# A nanobody against an Actinomycetota CoA pyrophosphatase

The starting design was a 122-residue nanobody with no well-defined position on its target, a CoA pyrophosphatase from Actinomycetota. All structures and outcomes here were computed, and none came from an assay.

Target: MARARGGHQHIPRPPHVEAGHPPPWSALDNGARAVDVERVRRAVKAAPPGRPLAPTAPGAQAAAVLVPVFEEDGLARLVLTRRSTDLPSHQGQVAFPGGKVHPGETSEAGALREAHEEVGIRPEEVDVVGPLEELATVAGGFVLAPFVGVLPGRPALVPNPGEVARVFDVAFADLLEAGVYHGERWELPGVGERPMHFFDIDGETVWGATARILHDLLVVVTSSLR

Starting nanobody: QVQLQESGGGLVQAGGSLRLSCAASGNIYRLLAGGWYRQAPGKERELVAGINLDGSADYADSVKGRFTISRDNAKNTVYLQMNSLKPEDTAVYYCAVVATGRDSPLHPYLYWGQGTQVTVSS

Predicted complex (target, then binder):
């Protein structure tokens, strides 16, 4: 049965929005939809991140997320959450498990701790393959460190209902399908022009920092076929 | 949810000054960036001035040297000082902020004020 592609997330577009470029994977590797976990593992290891970002603003905070990946029927899938919200007219935003890094904690440890607290992923079962490139969130309030972690199989998830309204998973192959991704360019007060990434998938619209991570991961994975 | 309260608009003679204020309140965790847009009758809404978290500011060419944007982080408030006002500055001025709420502190949103009228008479 077909599902509605996108969701009803609140997306606060500025008055003037321009179209972004087409997905990088449509131009670089049209045939690379069948992505297994070994391809993800190889690609992430072969594309080490550059320099860590320096904080760009006073009070910028460190945050980390886990990108949980598992294989099912020969295809890599990744786990996402939809956050709980007090706003009845809006779906909560889609995010990877994660949050602020505690003092004295590494970003990797923070990502694993948050994933355990939010969705019950056991840190000892996660094979952390590597970091992805760090990113500053819009307006520079956080520096976010993403970590790709491979799970032994489909996880038995236990969502924390105070924080998570939905836990779901999507295949890399589905994220690569035509019409799932689109880009926009936004002009924001005090920030300037920024590329924005959007994925409409599984009844959700993924945007913001989560979509930036998805975009960058897909670029890494689809570029490894060289 | 985050709410914006704009104030400081009104009628002023050409060459005069006004100061707009935009206070963010409610479930706010951090005000990350802010700015002012304006919309004159029959025109598209345009960015007038923006200020980021570190206090650095950008201005539309038409207002450079006359307008100054500032922020008070303790009050979660953005200000626009408008000097040497001209009749062509007449518009509805909208505050906009990029902020996070306490229920989703890693997810910034763009919030809009309801607008305040500025009228500059010749």
């Amino acid at each position: 049965m077909a599902r509605a592609r996108g969701g009803h997330q609140h997306i606060p577009r500025p008055p003037h929005v321009e179209a972004g470029h087409p997905p990088p994977w449509s131009a670089l590797d049209n045939g690379a939809r069948a992505v297994d976990v070994e391809r993800v593992r190889r690609a992430v290891k072969a594309a080490p991140p550059g320099r860590p970002l320096a904080p760009t603003a006073p009070g910028a905070q460190a945050a980390a997320v886990l990108v949980p990946v598992f294989e099912e029927d020969g295809l890599a899938r990744l786990v996402l959450t939809r956050r709980s919200t007090d706003l009845p007219s809006h779906q909560g935003q889609v995010a990877f498990p994660g949050g602020k890094v505690h003092p004295g904690e590494t970003s990797e440890a923070g990502a694993l701790r948050e994933a355990h607290e939010e969705v019950g992923i056991r840190p000892e079962e996660v094979d952390v393959v590597g970091p992805l490139e760090e990113l500053a969130t819009v307006a520079g309030g956080f520096v976010l460190a993403p970590f790709v972690g491979v799970l032994p199989g489909r996880p038995a998830l236990v969502p924390n209902p105070g924080e998570v309204a939905r836990v779901f998973d999507v295949a890399f192959a589905d994220l690569l399908e035509a019409g799932v991704y689109h880009g926009e360019r936004w002009e924001l007060p005090g920030v300037g022009e920024r590329p924005m990434h959007f994925f409409d998938i599984d009844g959700e619209t993924v945007w913001g920092a989560t979509a930036r991570i998805l975009h960058d991961l897909l670029v890494v994975v689809t570029s490894s076929l060289r | 949810q985050v709410q914006l309260q704009e104030s400081g608009g009104g009628l002023v003679q050409a060459g005069g000054s006004l100061r707009l204020s935009c206070a963010a309140s409610g479930n706010i965790y951090r005000l990350l960036a802010g700015g002012w847009y304006r919309q004159a009758p029959g025109k598209e809404r345009e960015l007038v001035a923006g200020i980021n978290l570190d206090g650095s500011a950008d201005y539309a060419d038409s207002v450079k040297g006359r307008f100054t944007i500032s922020r008070d982080n303790a009050k979660n408030t953005v200000y626009l000082q408008m000097n040497s006002l001209k009749p062509e500055d007449t518009a509805v001025y909208y505050c906009a902020v990029v902020a996070t709420g306490r229920d989703s502190p890693l997810h910034p949103y763009l919030y809009w004020g309801q607008g305040t009228q500025v009228t500059v008479s010749s």

Numbering is sequential along each chain, without an antibody scheme. Each variant was made from the parent, the best design so far, and compared with it.

## G34→S

G34, in the nanobody's CDR1, had no assignable contacts. Replacing it with serine was predicted to be harmful. The variant also lacked a reliable pose, leaving the loss unexplained.

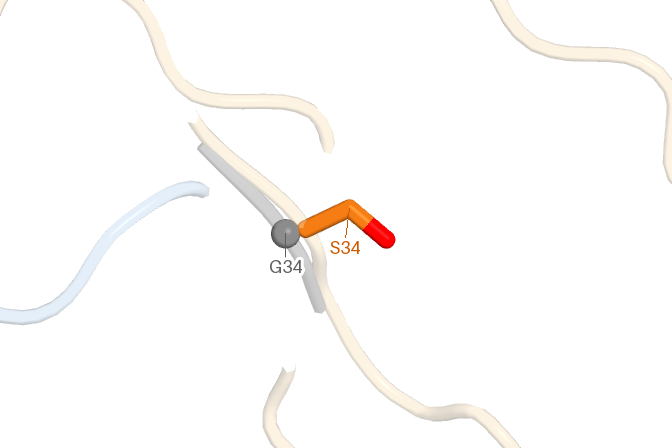
G34→S, with no target residue near enough to draw; close-ups show old side chains in gray, new ones in orange and target residues in blue. Each close-up shows one of several predicted models, with close polar atoms joined by dashes; some don't hold up in repeat predictions, and the text doesn't count them.

## Y29→W, A96→L and L110→Q

These mutations enlarged CDR1's Y29 and CDR3's A96 and made CDR3's L110 polar. None of the three had known partners. Computed binding went down. The pose stayed uncertain, and no single mutation could be blamed.

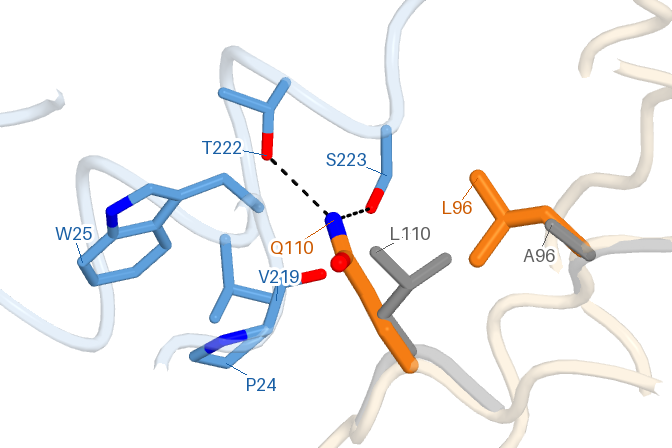
L110→Q and A96→L near target P24, W25, V219, T222 and S223, with the parent laid onto the variant's pose.

## D103→P

Proline replaced a CDR3 aspartate whose contacts were likewise unknown. The variant came out behind in the prediction. Proline restricts the backbone, but without a settled pose the cause remained open.

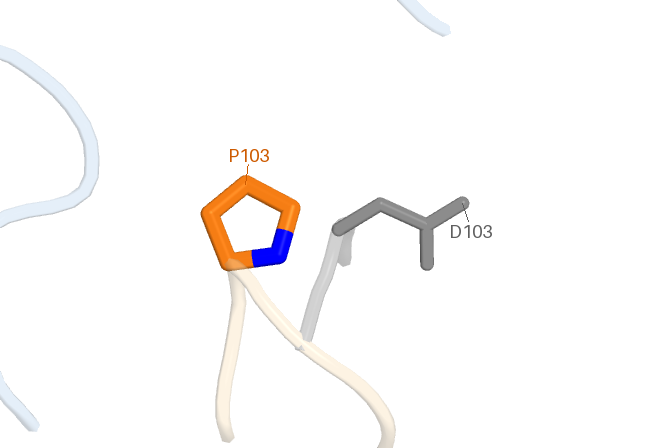
D103→P, with no target residue near enough to draw.

## D54→G

This mutation removed an acidic side chain from CDR2, at a position with no established partners. The modelled interface improved greatly, and the variant became the parent. The nanobody now had a defined pose, although G54 made no consistent target contact. The benefit may have been indirect, from lost charge or greater backbone freedom.

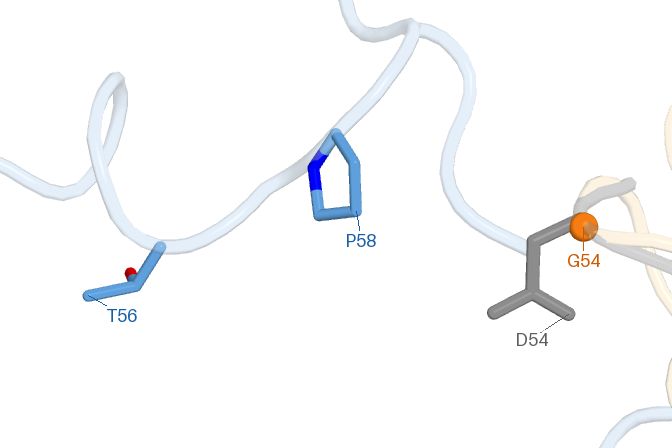
D54→G beside target T56 and P58.

## D103→R

The nanobody's D103 lay near target D86, pairing two negative charges. Switching it to arginine was predicted to be harmful. R103 rested against target T85 and D86 and formed a salt bridge with the latter, so these favorable-looking contacts did not explain the result.

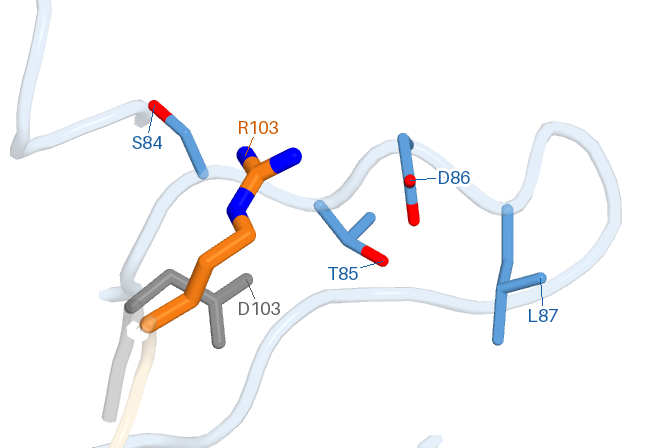
D103→R beside target S84, T85, D86 and L87.

## Y29→F, D103→G and H107→T

In the parent, Y29 hydrogen-bonded to target Q61 and K100, D103 sat near target D86, and CDR3's H107 lay against target Q93. With all three replaced, computed binding fell sharply and the pose became uncertain. Losing the tyrosine hydroxyl or the histidine ring may have contributed, but neither effect was isolated.

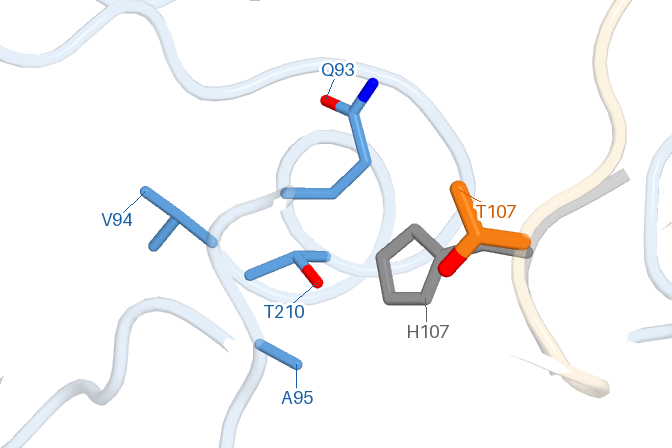
H107→T beside target Q93, V94, A95 and T210.

## L53→M, D103→Y and L110→F

CDR2's L53 grazed target P58, G59, A139 and G141. D103 faced target D86, and L110 nestled against target P12, P14 and P189. The triple variant came out far behind in the prediction, with no dependable pose. The aromatic rings may have fitted poorly, though the mutations could not be judged separately.

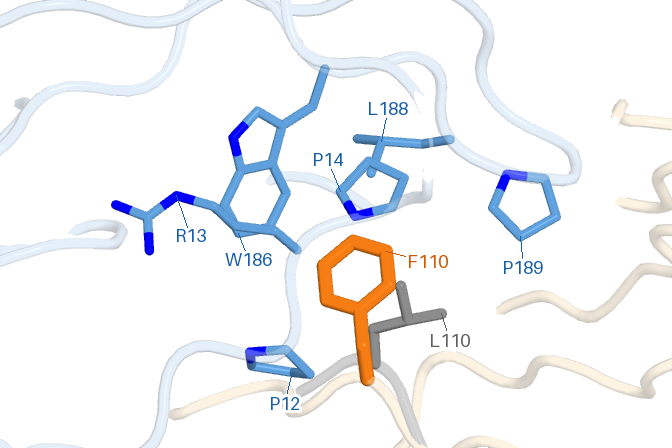
L110→F among target P12, R13, P14, W186, L188 and P189.

## R30→I, D58→N and P108→W

CDR1's R30 hydrogen-bonded to the backbone of target G59 and G141, CDR2's D58 had no lasting contact, and CDR3's P108 touched target V138. Together, the mutations were predicted to be very helpful, and all were carried forward.

W108 reached across target V138, W186, L188, M196 and W207, whereas I30 had no regular partner and N58 only brushed target G190. The nanobody's A33 took over from its N52 against that glycine, and its Q1 left target L87. Covering a hydrophobic patch with the large indole ring plausibly drove the gain, although the other mutations may have shared in it.

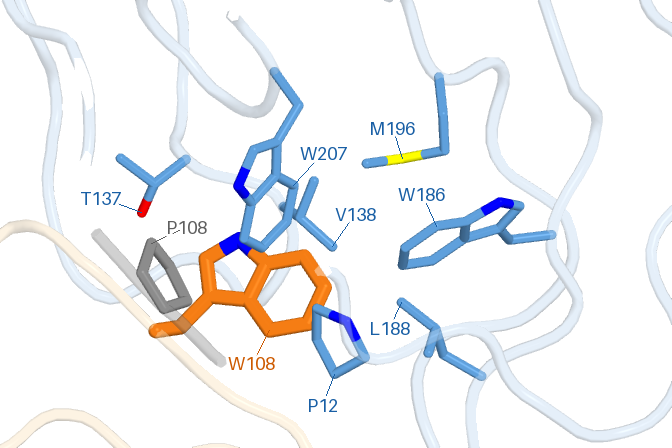
P108→W among target P12, T137, V138, W186, L188, M196 and W207.

## L32→I

CDR1's L32 leaned on target A139. With its isomer isoleucine in place, the modelled interface deteriorated. I32 touched target V138 as well as A139, and the nanobody's L53 reached target A57. The added contacts did not account for the loss; branching nearer the backbone may have suited the loop less well.

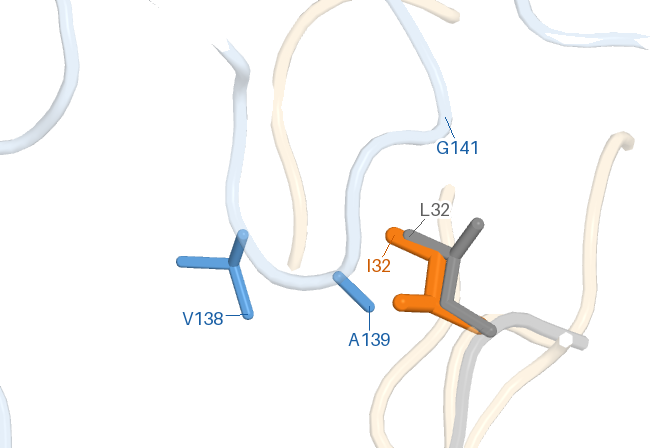
L32→I beside target V138, A139 and G141.

## G34→R, G50→M and A96→H

Larger side chains replaced three small ones. G34 and CDR2's G50 skimmed target P189 and G190, and A96 lightly touched the same proline. Computed binding dropped steeply, and the pose was no longer reliable. The combined bulk probably crowded the space that received this target loop.

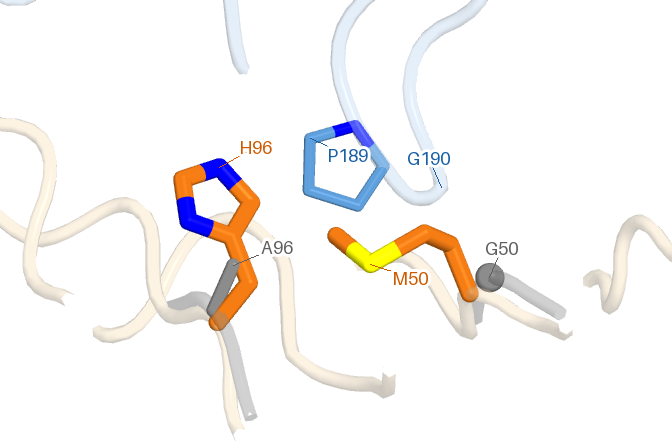
G50→M and A96→H near target P189 and G190, with the variant laid onto the parent's pose.

## D103→R in the W108 background

The nanobody's D103 still lay near the like charge of target D86 when arginine was tried again. This variant came out ahead in the prediction and became the parent. R103 lay against target D86 in a salt bridge, and the backbone of the nanobody's W108 gained a hydrogen bond to target Q93.

The same bridge had formed earlier without a net gain, so charge pairing alone was insufficient. Perhaps the intervening mutations had positioned CDR3 to profit from it.

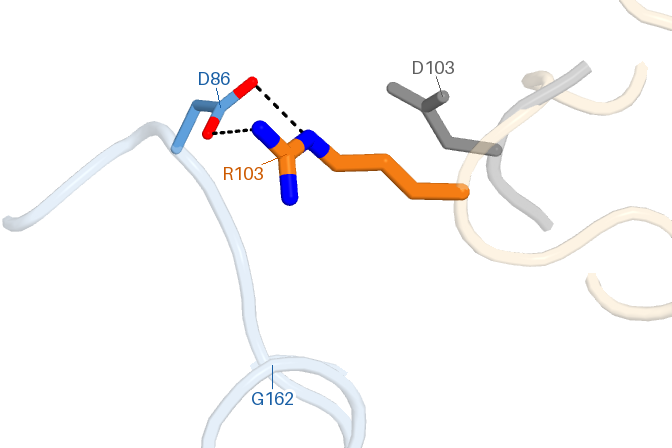
D103→R beside target D86 and G162.

## L110→D

Aspartate replaced the leucine lying against target P12, P14 and P189. The mutation was predicted to be very harmful, and left no clear pose. A short, charged side chain was probably a poor partner for nonpolar proline rings.

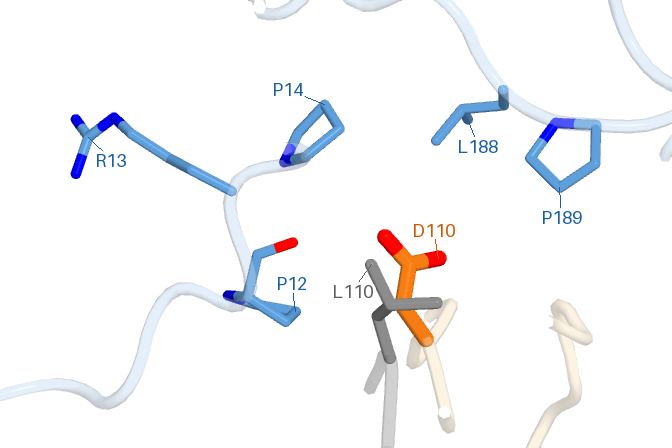
L110→D among target P12, R13, P14, L188 and P189.

## Y29→M

The nanobody's Y29 rested on target Q61 and hydrogen-bonded to it and to target K100. With methionine there, the modelled interface deteriorated badly. M29 held no persistent contact, presumably for want of the ring and hydroxyl.

Elsewhere, the nanobody's N52 displaced its A33 at target G190, and its L106 left target G99. Its W108 gained target P12 but lost the bond to target Q93. The tyrosine thus seemed to steady the wider interface.

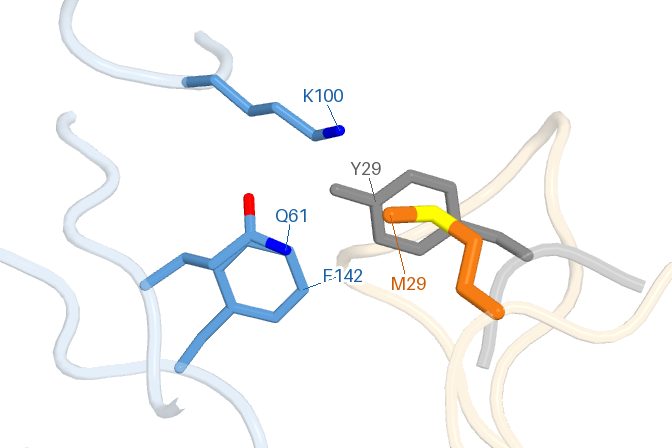
Y29→M beside target Q61, K100 and F142.

## Y109→S

CDR3's Y109 lay against target H10, P12, Q93 and W207. Shrinking it to serine was predicted to be harmless but brought no clear gain, so the parent was kept. S109 only grazed target H10 and P12, and the nanobody's W108 lost its bond to target Q93. These contacts apparently added little net benefit.

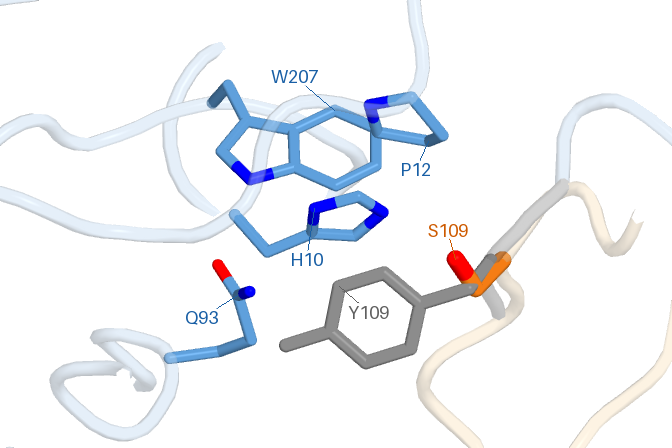
Y109→S among target H10, P12, Q93 and W207.

## L110→E

Glutamate was next tried in place of the leucine contacting target P12, P14 and P189. Computed binding went far down, again without a trustworthy pose. Extra length did not rescue the acid, suggesting that negative charge was costly in this nonpolar setting.

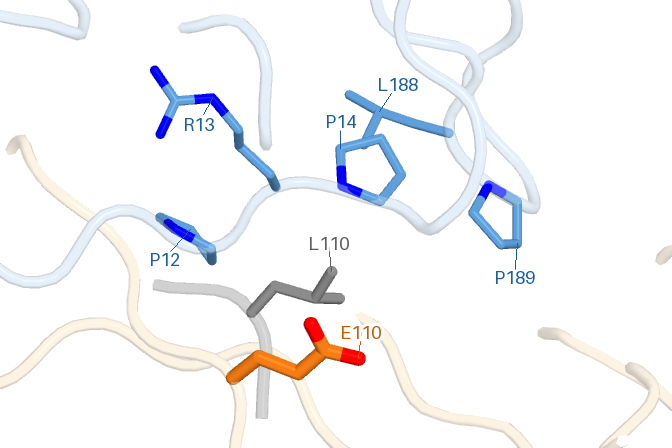
L110→E among target P12, R13, P14, L188 and P189.

## L106→F

Phenylalanine replaced a CDR3 leucine that fitted against target A63, G99 and F142. The variant came out far behind in the prediction.

F106 kept those partners and added target G98, while the nanobody's P105 reached target F142. The nanobody's N52 and N58 engaged target G190 as its A33 withdrew, and its W108 lost target M196 and the bond to target Q93. The larger ring may have pushed CDR3 out of its preferred seat.

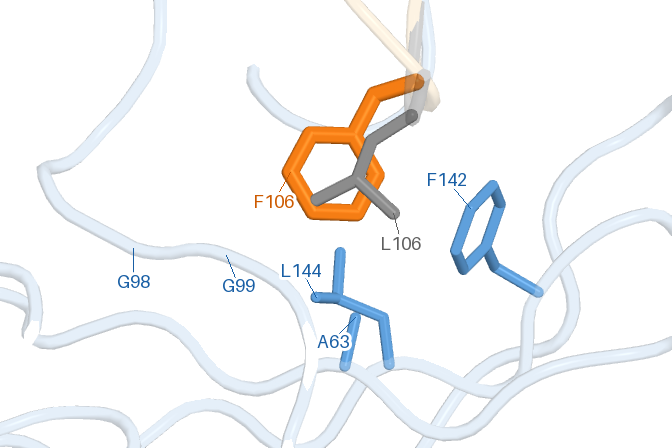
L106→F among target A63, G98, G99, F142 and L144.

## W108→F

The nanobody's W108 covered target V138, W186, L188, M196 and W207, and its backbone bonded to target Q93. The smaller phenylalanine was predicted to be harmful.

F108 added target P12 and A139 but lost target M196 and the backbone bond. Among other shifts, the nanobody's Y29 lost its hydrogen bond to target Q61 and its L106 left target A63. Tryptophan probably filled the patch better and kept other contacts aligned.

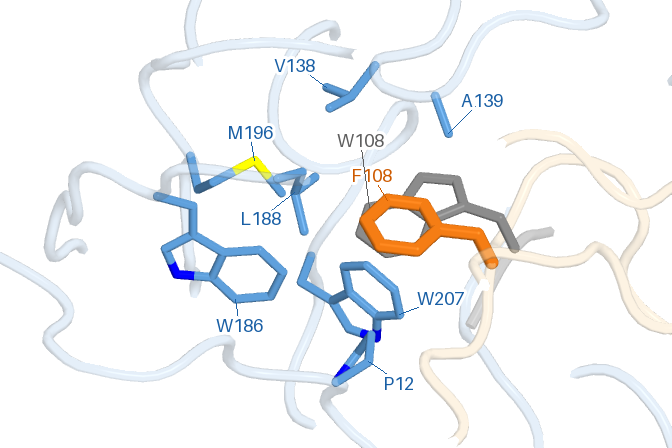
W108→F among target P12, V138, A139, W186, L188, M196 and W207.

## The best design and what the target favored

The best design carried R30→I, D54→G, D58→N, D103→R and P108→W. It came out far ahead of the start in the prediction, with a confidently modelled interface.

Final nanobody: QVQLQESGGGLVQAGGSLRLSCAASGNIYILLAGGWYRQAPGKERELVAGINLGGSANYADSVKGRFTISRDNAKNTVYLQMNSLKPEDTAVYYCAVVATGRRSPLHWYLYWGQGTQVTVSS

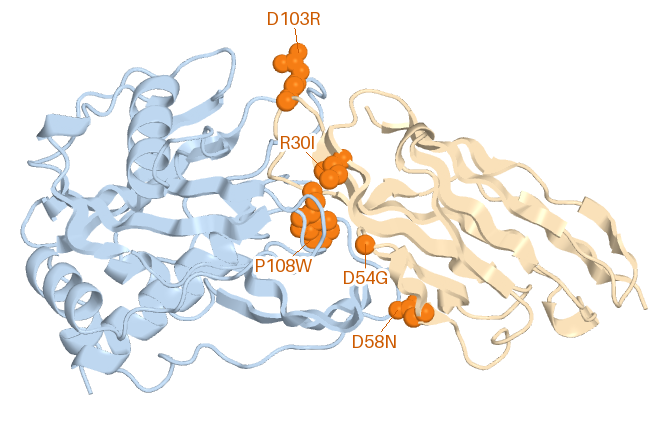
The final complex, with the target in pale blue, the nanobody in pale orange and side chains that differ from the start as orange spheres.

The predictions favored a largely hydrophobic CDR3 on the binder: tryptophan at 108 for the target patch around W186 and W207, leucine at 106 against target A63, G99 and F142, and leucine at 110 among the target prolines. Binder Y29 supplied hydrogen bonds to target Q61 and K100, while arginine at 103, facing target D86, helped only in the later background.

In support, the binder's framework residues Y37, E44, R45, L47 and W112 lay along target P15, H16 and P189. Glycine was preferred to aspartate at binder position 54, and position 109 tolerated serine.

The predictions argued against acids at binder position 110, methionine at 29, isoleucine at 32, phenylalanine at 106 or 108, and combined bulk at 34, 50 and 96. Above all, they favored side chains matched to their sites in size and polarity over those that merely touched more of the target.